Scientist: The target is a DUF3820 family protein from the PVC group of bacteria. Its site is mostly helical, with adjoining loops, and mixes hydrophobic patches with charged side chains.

The target sequence is: MEDTPERALARTLVEIARMHMPFGKFGPRSFPPRGIPIYDLPYEYLAYFERKGFPSGRLGELLRFIYLAKRDGADGMFDPLRARAGGRTSLRQPKQRRWAFDGDDCEQKEKDS

The starting design, a 72-residue minibinder, is: GSEEERLVEELARYVRELAKRNPAVARLVENAPEIAAGTPGETIEAYYNPNSPVYRRGKRAVEEPERDPEEQ

Predicted complex (target, then binder):
């Protein structure tokens, strides 16, 4: 069955849902283990990319898409993704890491708060 | 897989309804084939590999510059 425009956009949203910021201020170092989901990047941070240049490749294309969506008031388009992820990512805890255990799985760290 | 297709269907219905109320979403729907036809998917590993061009350019672009009063 051919993709309608709505389904094409939905596939892009699924792609976005799988991407977390892999580096920088909102990357895994500050927000372990993977960084924040790119749809929750602050508008001002994305606007900085627009001025300096987005990363090359698919990540950059999706960041530009998200930038335009937020700029034009379409951020609500990401709400189903947020619902599946348990809500908006908290940006107030960039270094919330506990030194407790060194394990194979990151999930083990959550239990020792 | 079928889980992904179910999510695609759910999201497609959501954006269709949202587009009725939000002109920005309606425009994104109209442009969706061009967005979907962008750069072919890159491996997730390329974004986390320090030696990859994608990683290096992204790191440089997202590295916060010193707050230059002239830029603000």
């Amino acid at each position: 069955m051919e993709d309608t425009p709505e389904r094409a956009l939905a596939r892009t949203l699924v792609e976005i849902a799988r991407m977390h910021m892999p580096f920088g201020k909102f990357g895994p170092r500050s927000f372990p283990p993977r960084g924040i989901p790119i749809y929750d990047l602050p508008y001002e941070y994305l606007a900085y990319f627009e001025r300096k240049g987005f990363p090359s490749g698919r990540l950059g294309e999706l960041l530009r898409f998200i930038y335009l969506a937020k700029r034009d008031g379409a951020d609500g388009m990401f709400d189903p993704l947020r619902a599946r992820a348990g809500g908006r990512t908290s940006l107030r805890q960039p270094k919330q890491r506990r030194w407790a255990f060194d394990g194979d799985d990151c999930e083990q760290k959550e239990k020792d708060s | 897989g079928s889980e992904e297709e179910r999510l695609v269907e759910e999201l497609a219905r959501y954006v269709r309804e949202l587009a009725k109320r939000n002109p920005a979403v309606a425009r994104l729907v109209e442009n969706a084939p061009e967005i979907a036809a962008g750069t072919p998917g890159e491996t997730i590993e390329a974004y986390y590999n320090p030696n990859s061009p994608v990683y290096r350019r992204g790191k440089r672009a997202v590295e916060e510059p010193e707050r230059d009063p002239e830029e603000q």

Colleague: The structures and binding outcomes are all computational predictions, with no experimental measurements behind them. Each variant is compared with the parent sequence, meaning the best design so far, and its swaps carry forward only if it improves on that parent.

Scientist: In binder helix 1, Val15 packs against target Glu6, Leu9 and Met77, while binder Glu64 has no steady contact. Is V15H/E64K likely to reinforce the interaction?

Colleague: No, it is predicted to be left as is. Binder His15 touches target Leu9, Leu13 and Met77 and hydrogen-bonds to the Met77 backbone. Binder Tyr14 loses its contacts with target Gly76 and Met77, which may cancel any gain.

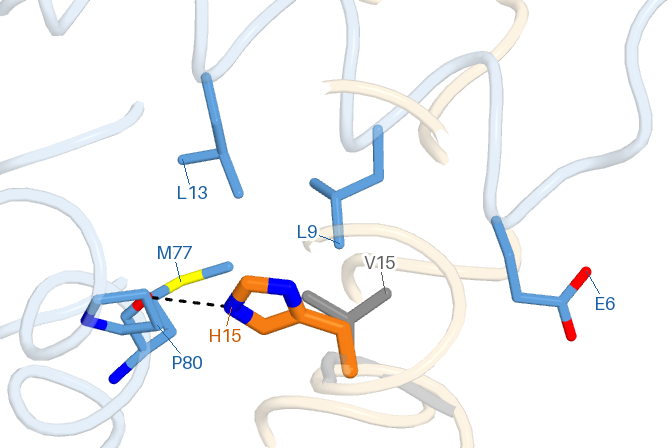
V15H near target Glu6, Leu9, Leu13 and Met77, with the old side chain gray, the new one orange and target residues blue. In every panel, a dashed line is a polar contact in that particular model; a bond that most other predictions lack is treated as absent in the text.

Scientist: Binder Leu7 touches target Val14 and Arg84. Binder Tyr14 lies against target Met77 and Pro80 and hydrogen-bonds to the Gly76 backbone. Does L7E/Y14F give better affinity than the parent sequence has?

Colleague: No, predicted affinity is about equal. Binder Glu7 trades target Val14 for a salt bridge to Arg18. Binder Phe14 keeps the ring's packing, suggesting that the hydroxyl's bond is dispensable.

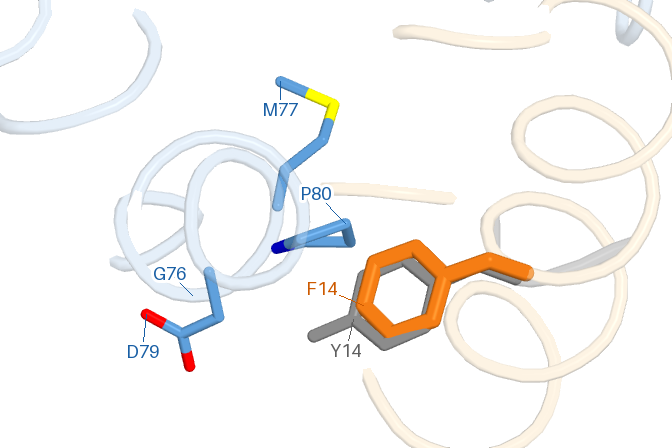
Y14F beside target Gly76, Met77 and Pro80.

Scientist: In helix 3, binder Tyr47 contacts target Pro22 and Leu59, bonding to the latter's backbone. Binder Val54 grazes target Ser56. Does the Y47L/V54F variant hold on more tightly?

Colleague: Seemingly not; its modelled grip stays similar. Neither new residue makes steady contact, and the binder shifts position. The contacts don't explain why losing the tyrosine costs so little.

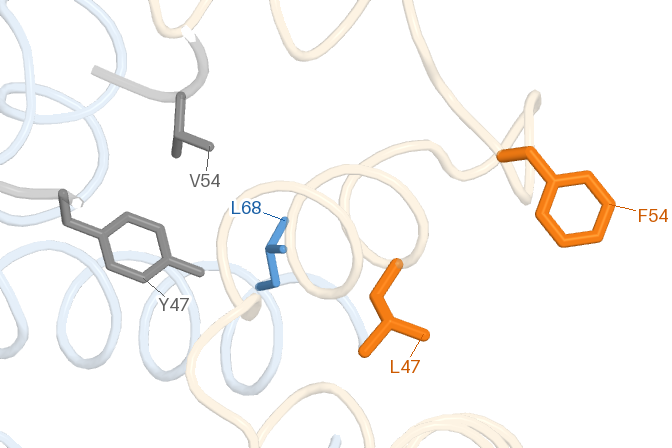
Y47L/V54F near target Leu68, with the old binder laid onto the new pose.

Scientist: In helix 2, binder Leu28 sits against target Phe65, Ala69 and Met77. In helix 4, binder Pro65 just brushes target Tyr48. Would L28F/P65F strengthen the grip?

Colleague: Yes, it strengthens predicted binding, and both swaps enter the parent sequence. Binder Phe28 keeps those contacts and adds target Leu68 and Ala74, while binder Phe65 meets target Tyr45, Tyr48 and Phe49. The rings plausibly cover these hydrophobic patches more fully, though neither swap can be credited alone.

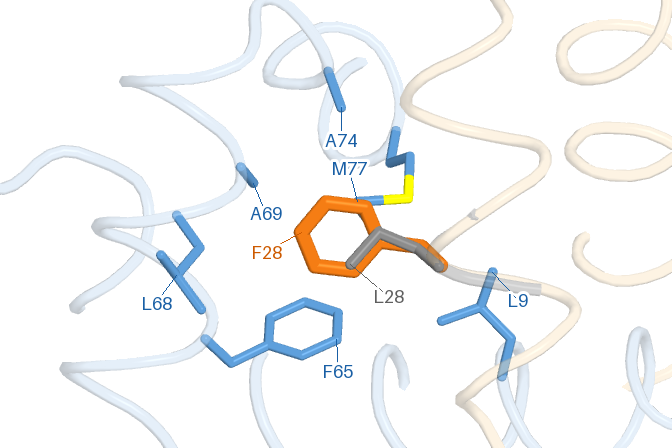
L28F among target Phe65, Leu68, Ala69, Ala74 and Met77.

Scientist: Binder Glu5 forms salt bridges with target Arg7 and Arg11, and binder Arg16 rests against target Glu6. Is E5D/R16M likely to reinforce the interaction?

Colleague: No, the prediction leaves it much as it is. Binder Met16 still touches target Glu6, but the shorter binder Asp5 loses both bridges. They may be worth little because water competes for the charges.

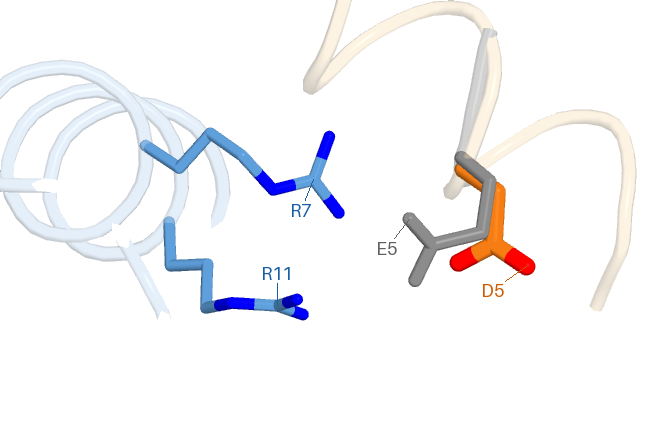
E5D beside target Arg7 and Arg11.

Scientist: Binder Glu4 touches target Val14 and pairs with Arg18, while binder Phe65 lies on the target's aromatic cluster. Does E4Q/F65L improve affinity?

Colleague: No, computed affinity is about equal. Binder Gln4 keeps target Val14 and hydrogen-bonds to Arg18. Binder Leu65 touches target Tyr48, Phe49 and Lys52, with a backbone hydrogen bond to Tyr48, so a nonaromatic hydrophobic residue apparently serves too.

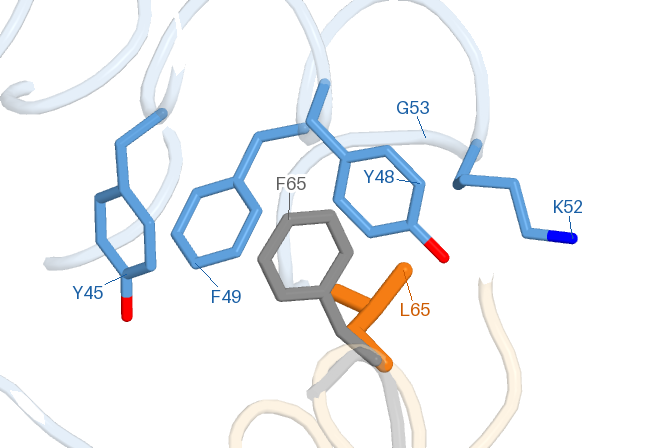
F65L against target Tyr45, Tyr48, Phe49 and Lys52.

Scientist: Binder Tyr14 engages target Gly76, Met77 and Pro80, whereas binder Gly58 hardly reaches target Phe23. Does Y14T/G58W hold on more tightly?

Colleague: Seemingly not; the predicted grip is similar. Binder Trp58 spreads over a patch including target Phe23, Phe49, Pro55 and Leu59, and bonds to the Ser56 backbone. Binder Thr14 keeps only target Pro80, so gain and loss may offset each other.

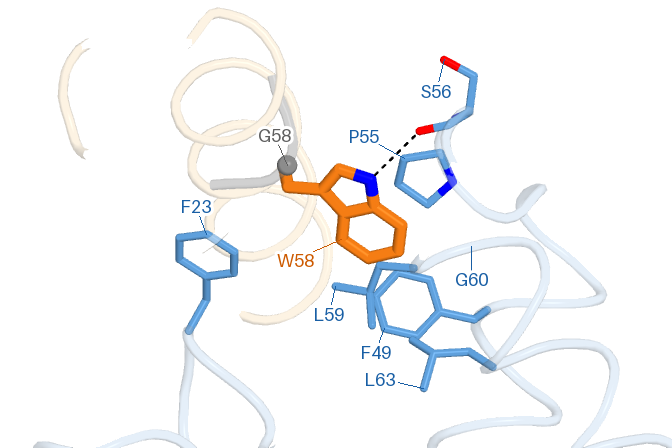
G58W among target Phe23, Phe49, Pro55, Ser56 and Leu59.

Scientist: Binder Glu66 packs against target Gly24, Lys25 and Tyr45, hydrogen-bonding to Tyr45 and the Lys25 backbone. Binder Gly58 still only grazes target Phe23. Would G58M/E66K strengthen the grip?

Colleague: No, modelled binding stays roughly where it is. Binder Met58 reaches target Phe23 and Pro55, while binder Lys66 makes no steady contact. The added packing might compensate for the lost hydrogen bonds.

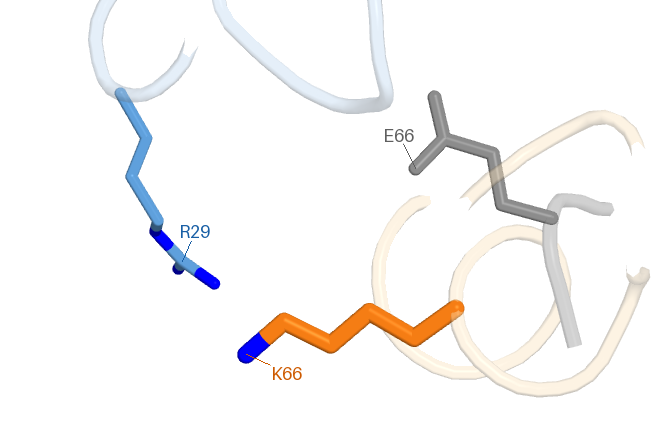
E66K near target Arg29, with the old binder laid onto the new pose.

Scientist: Binder Arg16 touches target Glu6, and binder Ala61 touches target Pro55. Is R16T/A61V likely to reinforce the interaction?

Colleague: No, it is expected to stay as is. Binder Thr16 scarcely reaches target Glu6, and binder Val61 still meets only target Pro55, so its extra bulk seems to find no new partner.

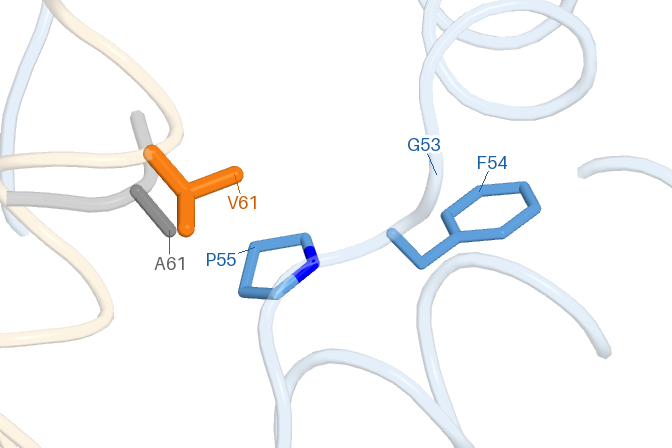
A61V beside target Gly53, Phe54 and Pro55.

Scientist: Binder Tyr48 lies on target Pro22 and bonds to the His20 backbone. Binder Glu70 touches the target's own Tyr48 and pairs with its Arg51. Does Y48S/E70A give better affinity?

Colleague: No, about equal predicted affinity. Neither smaller side chain keeps a steady contact, which suggests that these interactions contribute little.

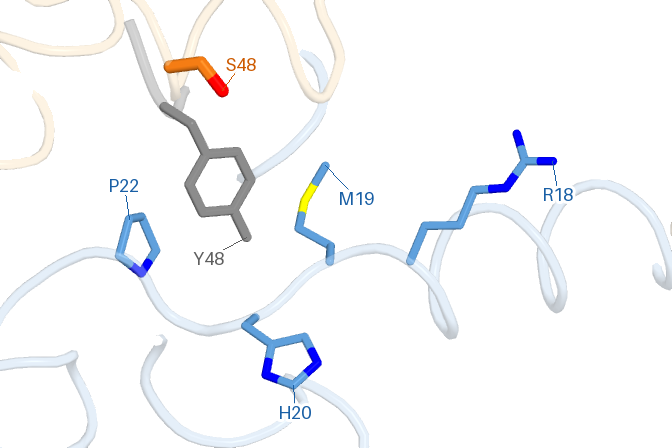
Y48S near target Arg18, Met19, His20 and Pro22.

Scientist: Binder Phe65 covers the aromatic cluster, with binder Glu70 at target Tyr48 and Arg51. Does F65L/E70D hold on more tightly?

Colleague: Seemingly not; its computed grip stays similar. Binder Leu65 touches target Phe49 and Lys52, and its backbone bonds to target Tyr48. Binder Asp70 loses the salt bridge. Leucine again looks like an adequate substitute.

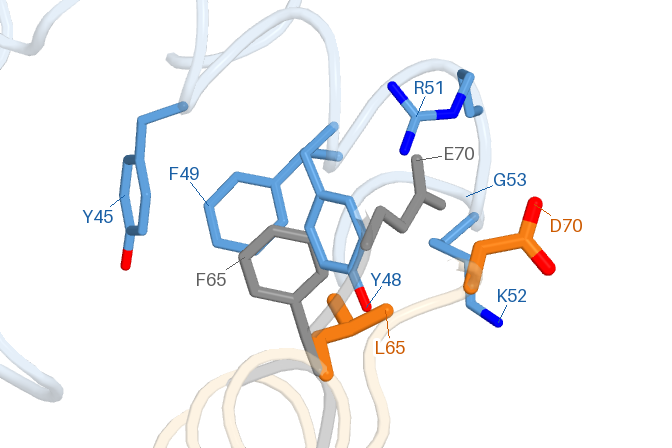
F65L/E70D near target Tyr48, Phe49, Arg51 and Lys52.

Scientist: Binder Phe28 covers the patch around target Phe65 and Met77, and binder Ala32 touches target Ala8 and Leu9. Would F28Q/A32G strengthen the grip?

Colleague: No, predicted binding is roughly unchanged. Binder Gln28 keeps target Phe65 and Met77, while binder Gly32 makes only glancing contact. New packing by binder Pro33 and Ile35 may compensate, and the ring at binder position 28 appears not to be essential.

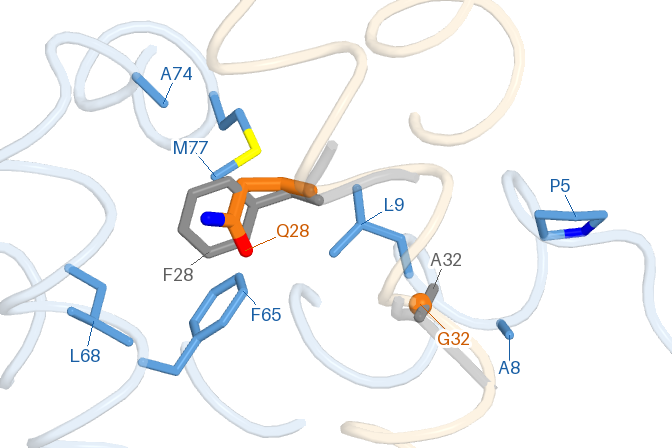
F28Q/A32G near target Ala8, Leu9, Phe65 and Met77.

Scientist: Binder Glu9 and Asp68 form salt bridges with target Arg7 and Lys52, respectively. Is E9D/D68H likely to reinforce the interaction?

Colleague: No, it is predicted to remain as is. Binder Asp9 preserves its bridge, while binder His68 has no steady partner. The bridge to target Lys52 seems expendable.

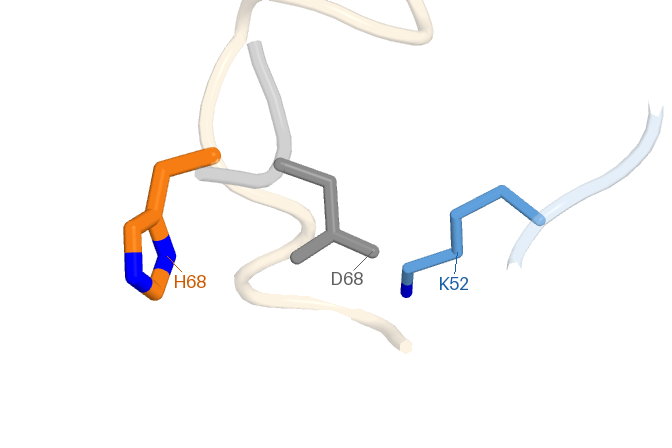
D68H beside target Lys52.

Scientist: Binder Ala12 sits against target Glu6 and Arg7, and the backbone of binder Glu71 bonds to target Tyr48. Does A12V/E71D give better affinity?

Colleague: No, expected affinity is about equal. Binder Val12 keeps only target Glu6, binder Asp71 loses contact, and binder Glu5 loses its salt bridges. New packing between binder Leu11 and target Leu13 may balance that.

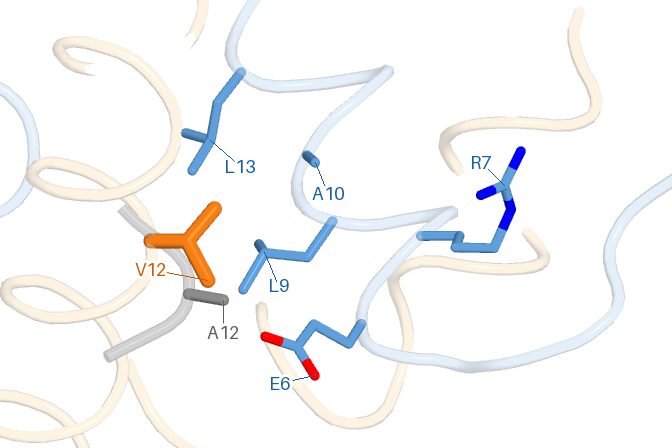
A12V near target Glu6, Arg7 and Leu13.

Scientist: Binder Leu7 contacts target Val14 and Arg84, and binder Glu9 pairs with target Arg7. Does L7F/E9K hold on more tightly?

Colleague: Seemingly not; the modelled grip is similar. Binder Phe7 adds target Leu81, while binder Lys9 only skims target Arg7. Extra packing could offset the charge reversal, or both could be minor.

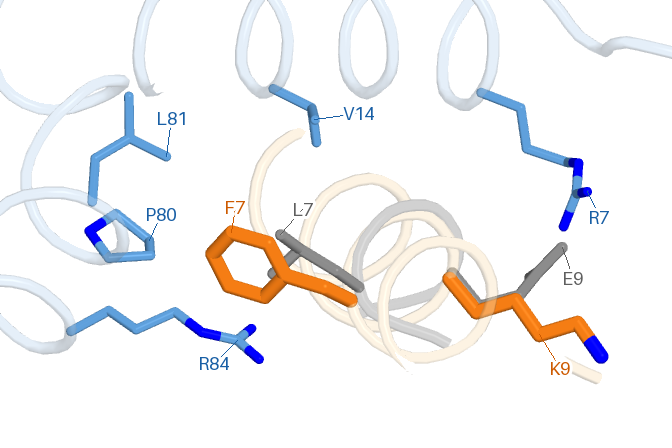
L7F/E9K near target Arg7, Val14, Leu81 and Arg84.

Scientist: Binder Pro33 just brushes target Ala8, and binder Pro69 has no steady contact. Would P33H/P69L strengthen the grip?

Colleague: Yes, predicted binding strengthens, and both swaps join the parent sequence. Binder His33 touches target Asp3 and Ala8 and bonds to the Asp3 backbone, while binder Leu69 rests on target Tyr48. Removing prolines may also steady these helices, but the swaps' shares can't be separated.

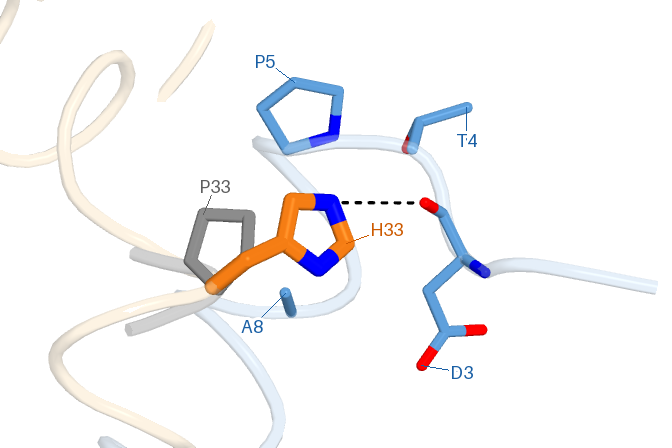
P33H beside target Asp3, Thr4, Pro5 and Ala8.

Scientist: Binder Glu9 still pairs with target Arg7, and binder Glu66 hydrogen-bonds to target Tyr45 and the Lys25 backbone. Is E9M/E66L likely to reinforce the interaction?

Colleague: No, it is predicted to be severely undermined, so the parent sequence stays. Binder Met9 loses the bridge, and binder Leu66 touches target Gly24 and Lys25 without either hydrogen bond. Lost bonds alone don't explain this, since variants with lysine at either position lose them harmlessly. Perhaps leucine covers polar groups without satisfying them, though neither swap is isolated.

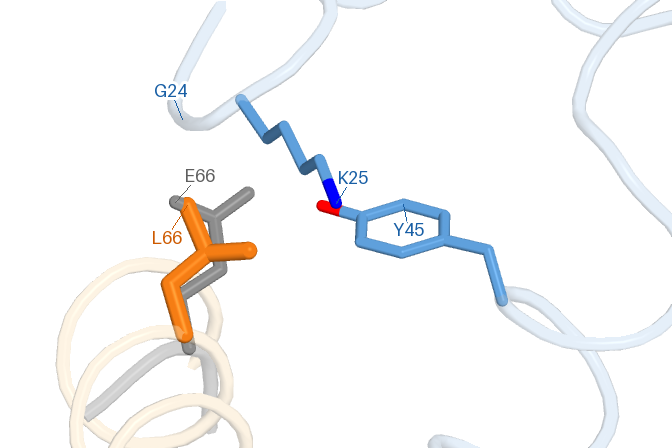
E66L beside target Gly24, Lys25 and Tyr45.

Scientist: Binder Glu4 meets target Val14 and Arg18, and binder Glu66 has those same hydrogen bonds. Does E4Y/E66Q give better affinity?

Colleague: No, computed affinity is about equal. Binder Tyr4 keeps target Val14 and hydrogen-bonds to Arg11. Binder Gln66 touches target Lys25 and retains the bond to Tyr45, suggesting that a neutral polar group suffices.

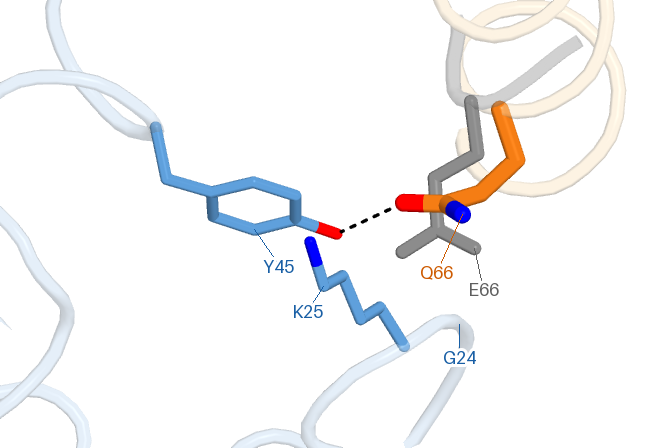
E66Q beside target Gly24, Lys25 and Tyr45.

Scientist: In a loop, binder Thr39 hydrogen-bonds to target Glu61 through both backbone and side chain. In helix 3, binder Ile44 touches target Glu15, Arg18 and Met19. Does T39I/I44P hold on more tightly?

Colleague: Seemingly yes; the predicted grip tightens, and both swaps are kept. Binder Ile39 trades those bonds for packing against target Gly57, Arg58 and Glu61, while binder Pro44 keeps the isoleucine's partners. Nearby, binder Glu42, Tyr47 and Tyr48 gain contacts. Together the swaps may settle this stretch against the target, with proline restricting the backbone.

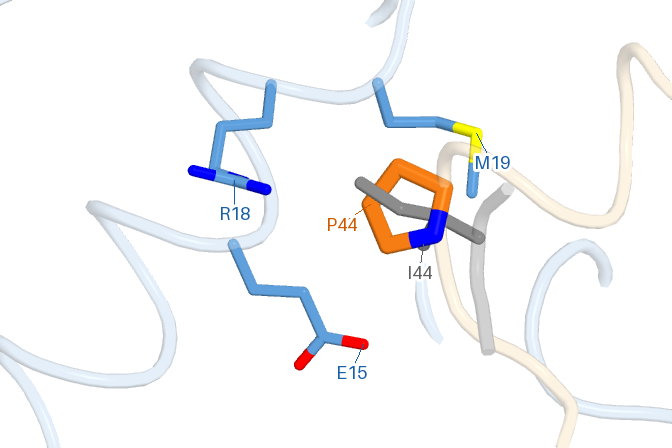
I44P beside target Glu15, Arg18 and Met19.

Scientist: Which design is best overall?

Colleague: The one carrying L28F/P33H/T39I/I44P/P65F/P69L, which is predicted to bind far better than the start.

Its sequence is: GSEEERLVEELARYVRELAKRNPAVARFVENAHEIAAGIPGETPEAYYNPNSPVYRRGKRAVEEFERDLEEQ

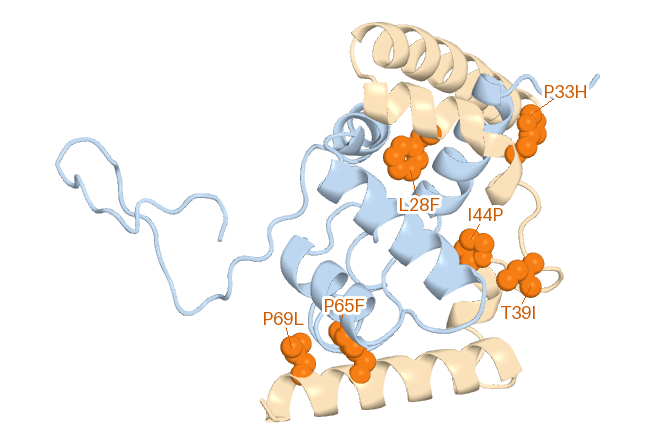
The final complex, with the target pale blue, the binder pale orange and side chains that differ from the start as orange spheres.

Scientist: So what does this target want from a binder?

Colleague: The predictions favor hydrophobic coverage of several patches. Binder Leu7, Leu11, Tyr14, Val15 and Leu18 form the packing face of helix 1, and binder Phe28 covers the patch around target Phe65 and Met77. Binder Phe65 and Leu69 meet the aromatic cluster around target Tyr48, while binder Ile39 and Pro44 pack between those two regions of the binder chain. Rings seem optional in places, as variants with binder Leu65 or Gln28 fare about the same.

Among polar contacts, the favored design has binder His33 reaching the target backbone and binder Glu66 bonding to target Tyr45, which glutamine can also do. The predictions argue against making binder positions 9 and 66 hydrophobic together, and offer little for rearranging salt bridges or simply adding bulk. They tend to favor replacing helical prolines that hardly touch the target with side chains that reach it, although every gain comes from paired swaps, so the credit belongs to each pair.